# Antibody edits at the surface of a bacterial cupin

The antibody Fv studied here covers a mixed surface on a bacterial cupin domain-containing protein, where strands adjoin loops rich in aromatic and charged side chains. All structures and binding outcomes below come from computation, not experiment.

Target sequence: MKKNANLYDPSSASLSEEVTETLYVDEWVRIERIISTGQASPEGFWYDQKENEWVCVLEGQGAIQWEDGSTKVLDRGEWVLIPAHVRHRVLSTSATPPCIWLAFFWKC

Starting design: VH: QVQLQQWGAGLLKPSETLSLTCAVYGGPLSGYYWSWIRQPPGKGLEWIGEINSSGRTNYNPSLKSRVTMSVDTSKNQFSLKVSSVTAADTAVYFCARVFFLDQAMDVWGKGTTVTVSS VL: QSVLTQPPSASGTPGQRVSISCSGSSSIIGRSKVWWYQQLPGTAPKLLIFLNNLQPSGVPDRFSGSKSGTSASLAISGLRSEDEADYYCAAELASTLDVVFGTGTKVTVL

This is the structural model for those sequences.
Amino acid sequence: MKKNANLYDPSSASLSEEVTETLYVDEWVRIERIISTGQASPEGFWYDQKENEWVCVLEGQGAIQWEDGSTKVLDRGEWVLIPAHVRHRVLSTSATPPCIWLAFFWKC
Amino acid sequence: QVQLQQWGAGLLKPSETLSLTCAVYGGPLSGYYWSWIRQPPGKGLEWIGEINSSGRTNYNPSLKSRVTMSVDTSKNQFSLKVSSVTAADTAVYFCARVFFLDQAMDVWGKGTTVTVSS
Amino acid sequence: QSVLTQPPSASGTPGQRVSISCSGSSSIIGRSKVWWYQQLPGTAPKLLIFLNNLQPSGVPDRFSGSKSGTSASLAISGLRSEDEADYYCAAELASTLDVVFGTGTKVTVL
């Protein structure tokens, strides 16, 4: 029998590398939990994705940078909407405590 | 059920332009990317590129200078052109639907064999 | 050019477990989701696994996928003669939206 899901419970995650868990997916939406422990995008790396993304930080801190150089630092409970094809990167994530992301992706 | 039917000239001479068309039945063009993939005889799969219903394209960089894709929304079709073909372009060509959010190709055409004579 | 490397072949007897690796750089595997395709002889590829480890409707549970670091794996448990086919991994490069297929693995059922 599966246990009740808890987004704050990292018991299934390996903390040696960033872990992405797909919580739900269909042809319209994807929901992920991502646990980072200091990982960030390498210099010069940019995401360019087909889907819109809504992402929040449930625990720790994460920072996102856009191609124009602007940044947003997200603390616990803070979120951002990233439209499709808007280039962005993960600038930083906290290691202590780990940064827990909840992300929603959907068609534009 | 979405189904793909593809056609085009199967025998070409070097320097000609390959032209293939894929028709979409049982679903809309909009809301998805549509891809072309080829497979030379006895070899693996090579992604050629993709297009959406608004005409946005992403092409394999090694082929980009010779590849053009287009859509015809009135016919629910998308097309591939490959210019200046050589024997290296001999392959089975597949069209496919990209399952937008997981970026997987979930519906495939049956393939069109294209032979470029020496 | 970016490459996803697979063993050229794998084999087993009916009922065995066969695993196929898919290796790439961290810019390909580490930041991307991995798909798997089955291609039966003379047919178009069929999607087996998406988002690293999820199955489309109609794919038997004996097919499973996993990803760790710069490597992904497809496992076939309870190998059957109908599983004799070519298998390809694939990924999208996160920075360019380019799709890269693996080199392919021919599975033979002995």

Binder residues carry H: for the heavy chain or L: for the light chain, and residues without a prefix are the target's. Numbering is sequential along each chain and follows no antibody scheme.

## 1. H:F99Y, H:L101F and L:S95N

Q: How would H:F99Y, H:L101F and L:S95N together change the starting design's interaction with the target?

A: They likely wouldn't change predicted binding, so the starting design stays. In CDR-H3, H:Y99 adds a hydrogen bond to the D26 backbone, while H:F101 still lies against W28, V29 and W106 but loses the backbone hydrogen bond to R30. In CDR-L3, L:N95 bonds to the G44 and W46 backbones. Gains and losses may cancel.

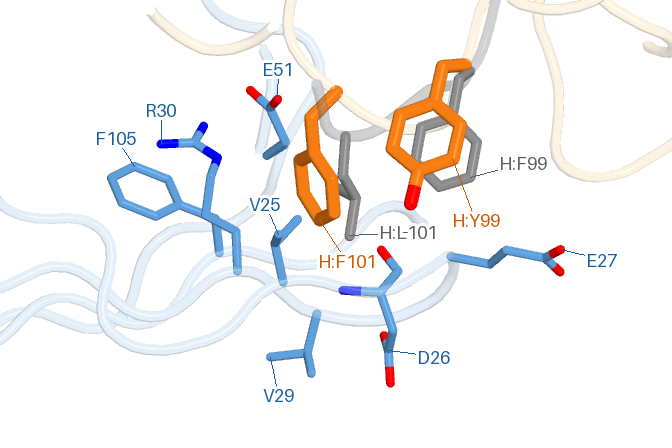
H:L101F and H:F99Y near D26, E27, V29 and R30, with old side chains gray, new ones orange and target residues blue. Throughout, dashed lines are the polar contacts of just the one model drawn; only those that persist from model to model count as bonds in the text.

## 2. L:L51V

Q: True or false: compared with the starting design, L:L51V changes binding very little.

A: False; predicted binding deteriorates. The CDR-L2 leucine rests against V25 and R30. Valine may be too short to do so, but the variant cannot be placed reliably.

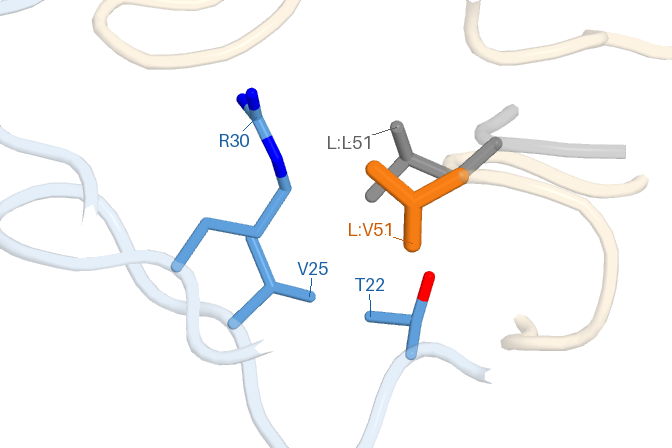
L:L51V with T22, V25 and R30.

## 3. L:R31Y

Q: Is there any binding benefit from L:R31Y?

A: Yes, a large predicted benefit, and the edit is carried forward. Both side chains contact P42 and F45 from CDR-L1, but an aromatic ring plausibly suits these nonpolar rings better than charged arginine does. Elsewhere, L:S95 gains a backbone hydrogen bond to R87 and L:L97 meets K50, while H:F100 leaves E51.

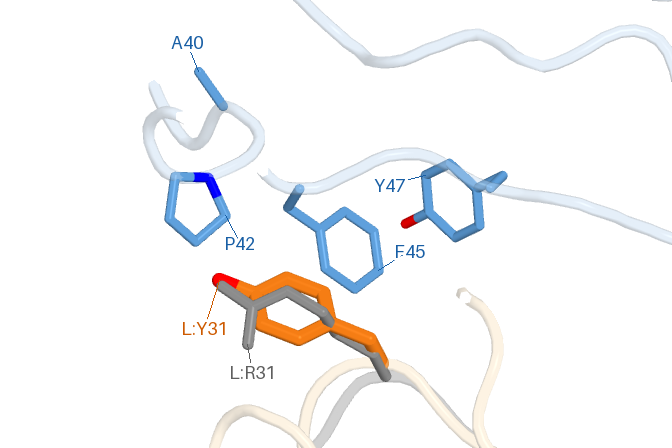
L:R31Y with A40, P42, F45 and Y47.

## 4. L:A94W

Q: Would you keep the L:A94W variant or drop it?

A: Drop it; predicted binding suffers greatly. The CDR-L3 alanine touches Y47 and shares a backbone-to-backbone hydrogen bond with D48. Tryptophan probably cannot fit so close, though there is no dependable structure to confirm this.

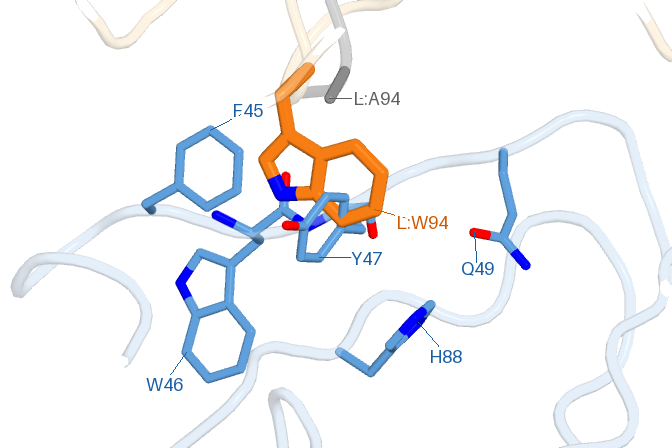
L:A94W laid onto the earlier design's pose, with F45, W46, Y47, Q49 and H88.

## 5. L:A94I

Q: How does L:A94I fare against the best design so far?

A: It is predicted to fare worse. Isoleucine contacts F45 and Y47, but the backbone bond to D48 disappears, as do the L:S95 bond to R87 and the L:L97 contact with K50. Its branched bulk may push the loop away.

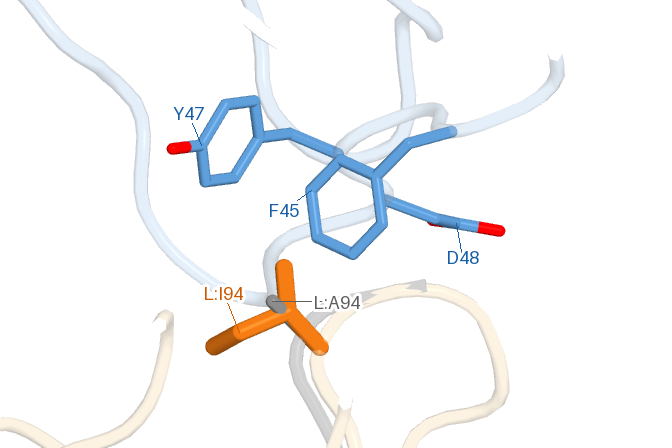
L:A94I with F45, Y47 and D48.

## 6. L:L51Y

Q: How would L:L51Y change the interaction with the target?

A: It is predicted to weaken it greatly. Tyrosine retains leucine's contacts with V25 and R30 and even adds a hydrogen bond to R30, while L:S95 loses its bond to R87. These contacts do not explain so large a loss.

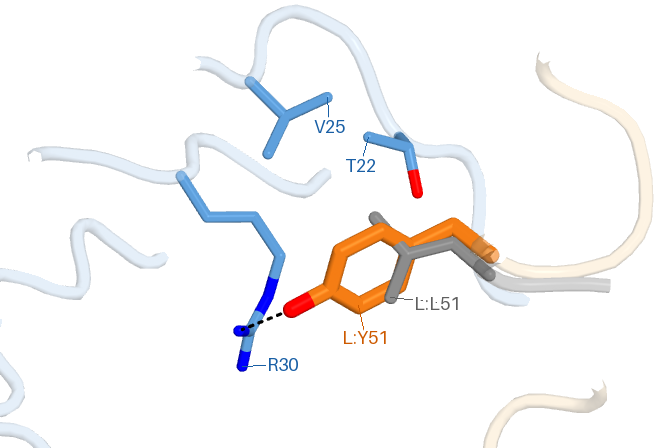
L:L51Y with T22, V25 and R30.

## 7. H:Y32K

Q: True or false: compared with the best design so far, H:Y32K changes binding very little.

A: True, as modelled, and the edit is not retained. In CDR-H1, tyrosine's hydrogen bond to E27 becomes a salt bridge. The lysine also sits near positively charged K107, which may offset the attraction.

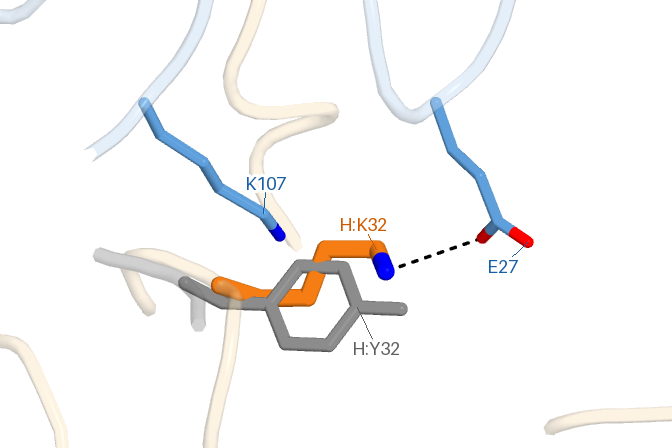
H:Y32K with E27 and K107.

## 8. H:Y33H

Q: Does H:Y33H bring any binding benefit?

A: None. It's a large predicted liability. The CDR-H1 tyrosine lies against K50, and histidine's smaller, more polar ring may cover the lysine's carbon chain poorly. The variant's own contacts are uncertain.

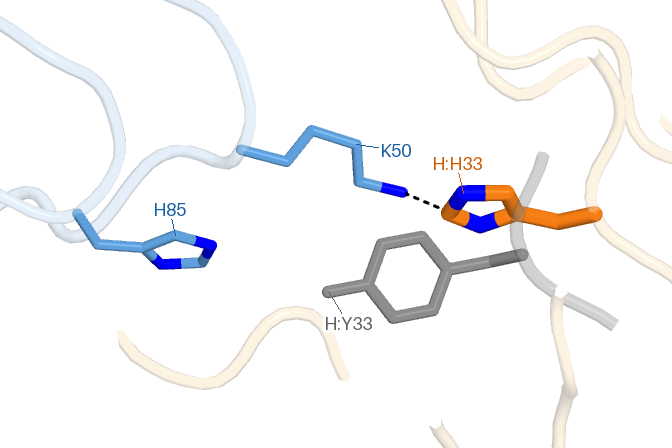
H:Y33H with K50 and H85.

## 9. L:S95V

Q: Would you keep the L:S95V variant or drop it?

A: Drop it; computed binding suffers. Valine touches F45 but gives up the backbone hydrogen bond to R87. H:L101 also parts from K107, and L:L97 from K50, suggesting a shift beyond the edited site.

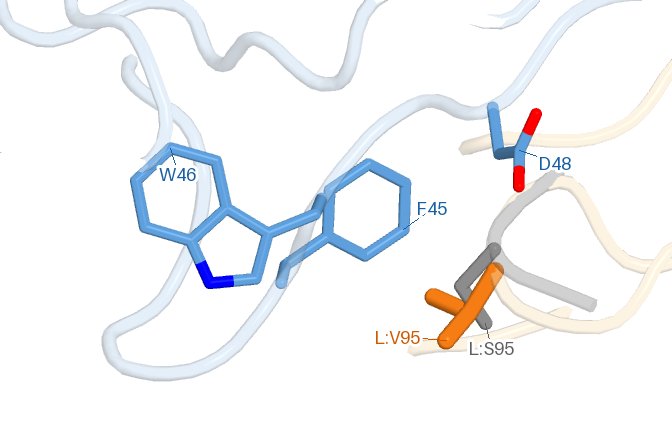
L:S95V with F45, W46 and D48.

## 10. L:L51P

Q: Briefly, how does L:L51P fare against the best design so far?

A: It fares far worse in prediction, with no trustworthy bound arrangement. Proline probably sacrifices leucine's reach to V25 and R30, and its constrained backbone could distort CDR-L2.

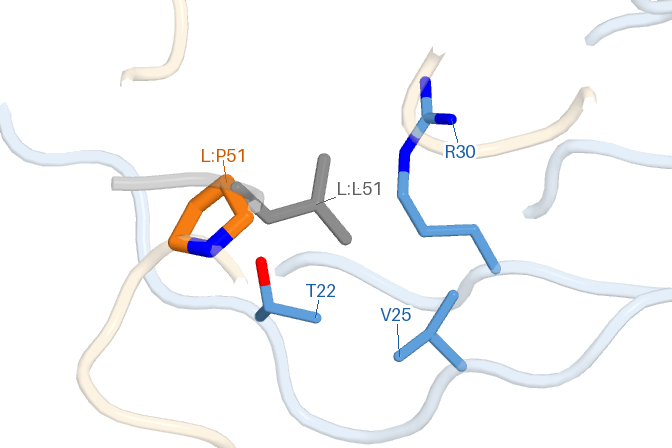
L:L51P with T22, V25 and R30.

## 11. H:F99N and H:F100I

Q: How would H:F99N with H:F100I change the interaction?

A: The pair is predicted to strengthen it, and both edits are carried forward. H:F99 touches E27, whereas H:N99 has no lasting target contact. H:I100 keeps phenylalanine's contact with K50 but loses K107. The contacts leave the gain unexplained, and neither edit can take sole credit.

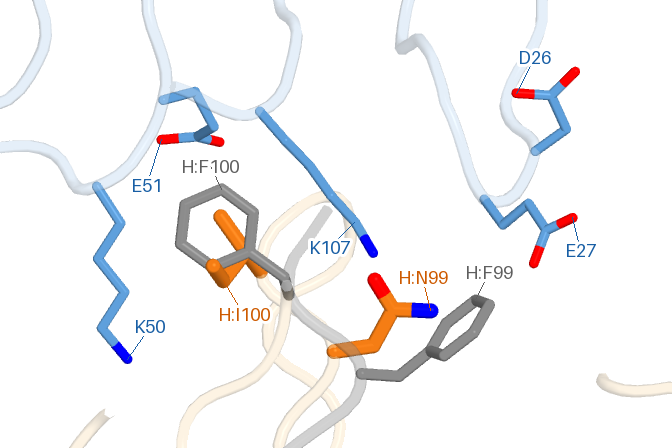
H:F100I and H:F99N with D26, E27, K50, E51 and K107.

## 12. L:L54Y

Q: True or false: compared with the best design so far, L:L54Y changes binding very little.

A: False; modelled binding deteriorates. Tyrosine preserves the CDR-L2 leucine's contact with T22 and adds a hydrogen bond to that residue's backbone, so the contacts offer no clear cause.

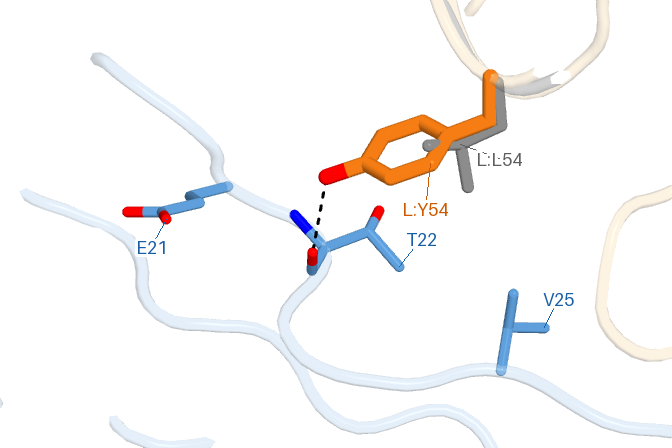
L:L54Y with E21, T22 and V25.

## 13. L:A94P

Q: Is there any binding benefit from L:A94P?

A: No benefit and no harm are predicted, so alanine stays. Proline keeps the Y47 contact and, like isoleucine, adds F45. Unlike isoleucine, it preserves the backbone bond to D48, which suggests that this bond matters more than extra packing.

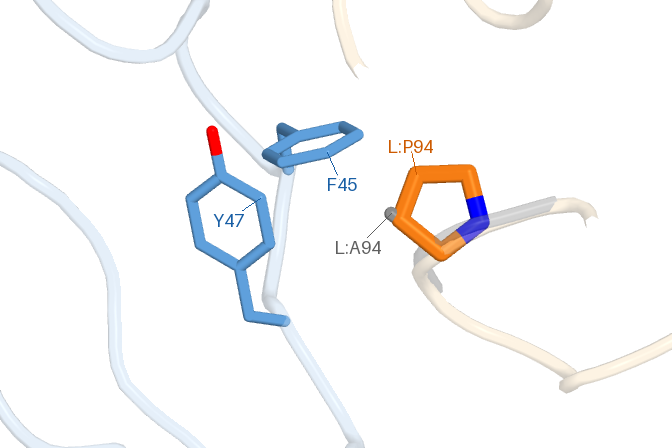
L:A94P with F45 and Y47.

## 14. H:L101W

Q: Would you keep the H:L101W variant or drop it?

A: Drop it; predicted binding suffers severely. Leucine nestles among E27, W28, V29, E51, W106 and K107, with a backbone hydrogen bond to R30. Tryptophan may overfill this space, although its placement is unresolved.

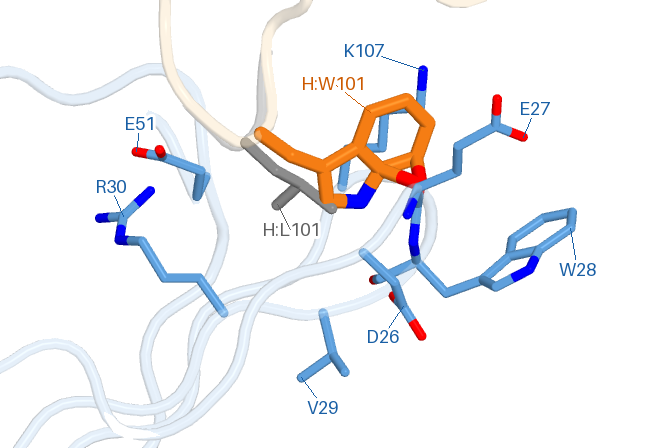
H:L101W with E27, W28, V29, R30, E51 and K107.

## 15. L:I28D

Q: How, in short, does L:I28D fare against the best design so far?

A: It is predicted to fare better and is carried forward. Isoleucine makes no consistent target contact and aspartate only grazes F45, but L:Y31 now reaches Y47. The benefit may be indirect, through the shape of CDR-L1.

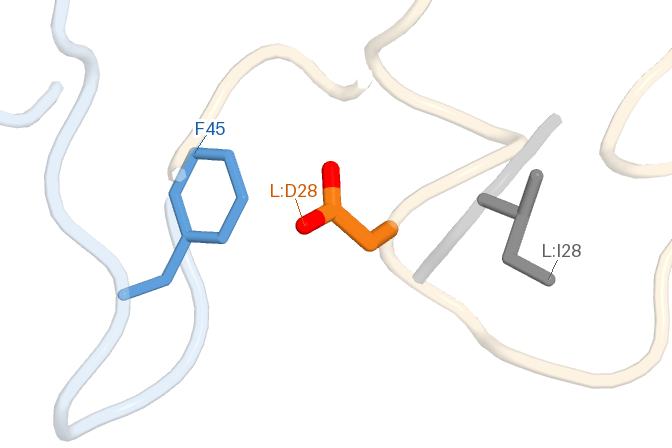
L:I28D with F45.

## 16. L:D28N

Q: How would L:D28N change the interaction?

A: It is expected to weaken it sharply. The faint F45 contact goes, L:Y31 loses Y47, L:S95 loses F45 and L:L97 loses D48, although L:A94 gains F45. Since asparagine is similar in size but neutral, aspartate's charge may help arrange these loops.

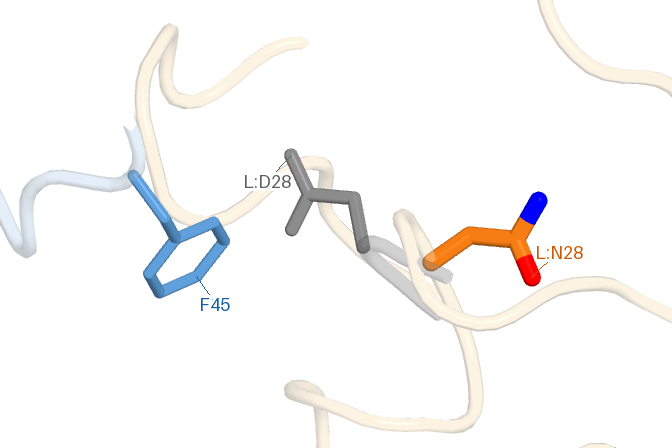
L:D28N with F45.

## 17. H:L101V

Q: True or false: compared with the best design so far, H:L101V changes binding very little.

A: True, by prediction, and leucine stays. Valine loses F105 and W106 but retains E27, W28, V29, K107 and the backbone bond to R30. A smaller aliphatic side chain appears sufficient.

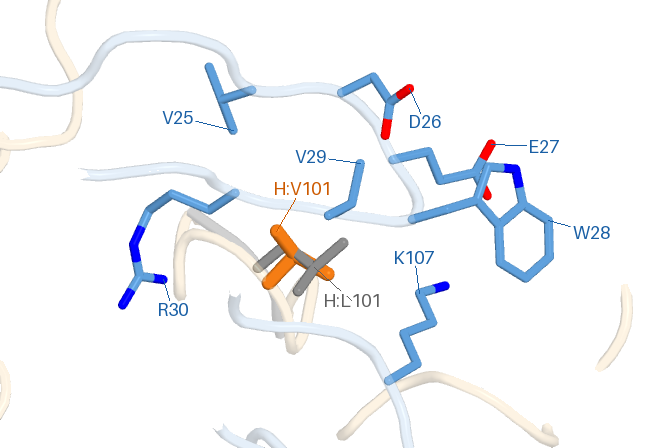
H:L101V with E27, W28, V29, R30 and K107.

## 18. H:L29F, H:D102L and L:G30R

Q: Is there any binding benefit from combining H:L29F, H:D102L and L:G30R?

A: Yes, a predicted benefit, and all three are kept. In CDR-H3, H:L102 settles against nonpolar V25, which aspartate only brushes. In CDR-L1, L:R30 replaces a glycine without stable contacts and forms a salt bridge with E17, which loses its hydrogen bonds to L:S68 and L:G69. Neither H:L29 nor H:F29 steadily touches the target. The individual contributions cannot be separated.

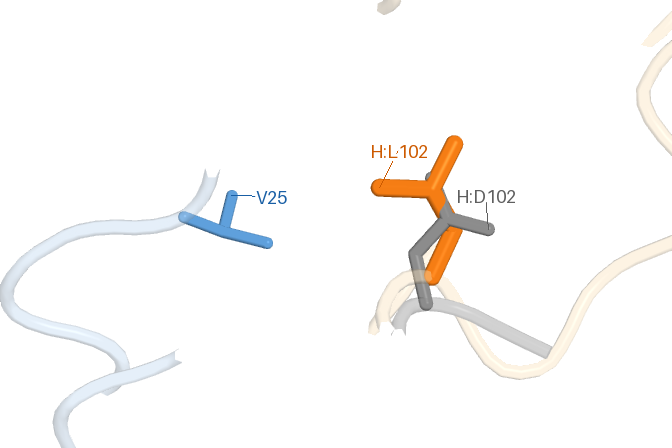
H:D102L with V25.

## The best design and what the target favors

Variant 18 is the best overall, with far better predicted binding than the start. It carries H:L29F, H:F99N, H:F100I, H:D102L, L:I28D, L:G30R and L:R31Y.

Final design: VH: QVQLQQWGAGLLKPSETLSLTCAVYGGPFSGYYWSWIRQPPGKGLEWIGEINSSGRTNYNPSLKSRVTMSVDTSKNQFSLKVSSVTAADTAVYFCARVNILLQAMDVWGKGTTVTVSS VL: QSVLTQPPSASGTPGQRVSISCSGSSSDIRYSKVWWYQQLPGTAPKLLIFLNNLQPSGVPDRFSGSKSGTSASLAISGLRSEDEADYYCAAELASTLDVVFGTGTKVTVL

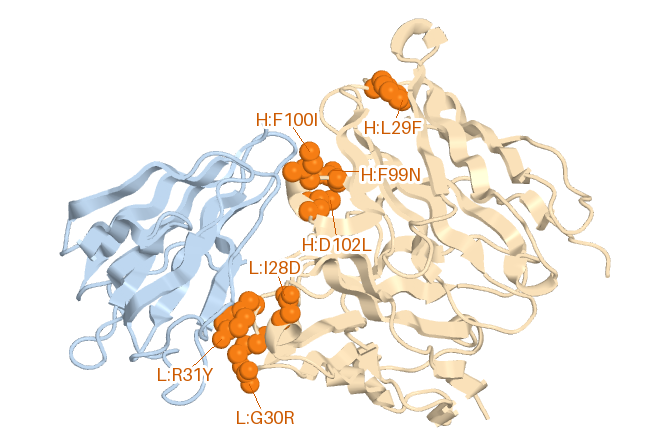
The whole final complex, with the target pale blue, the binder pale orange and side chains that differ from the start as orange spheres.

In the light chain, the predictions favor aromatic L:Y31 against P42, F45 and Y47, with negatively charged L:D28 nearby. They favor leucines at L:51 and L:54 against the strand residues V25, R30 and T22. CDR-L3 does best with a compact alanine or proline at L:94 that preserves the backbone bond to D48, and with serine over valine at L:95.

In the heavy chain, they favor leucine or valine at H:101 beside W28 and V29, and tyrosine at H:33 against K50, which also forms salt bridges with H:E50 and L:E92. H:N99, H:I100, nonpolar H:L102 at V25 and positive L:R30 at E17 are supported only as parts of combinations.

The predictions argue against tryptophan at H:101 or L:94, isoleucine at L:94, histidine at H:33, asparagine at L:28, and valine or proline at L:51. They also disfavor tyrosine at L:51 or L:54, where an added hydrogen bond comes with weaker computed binding.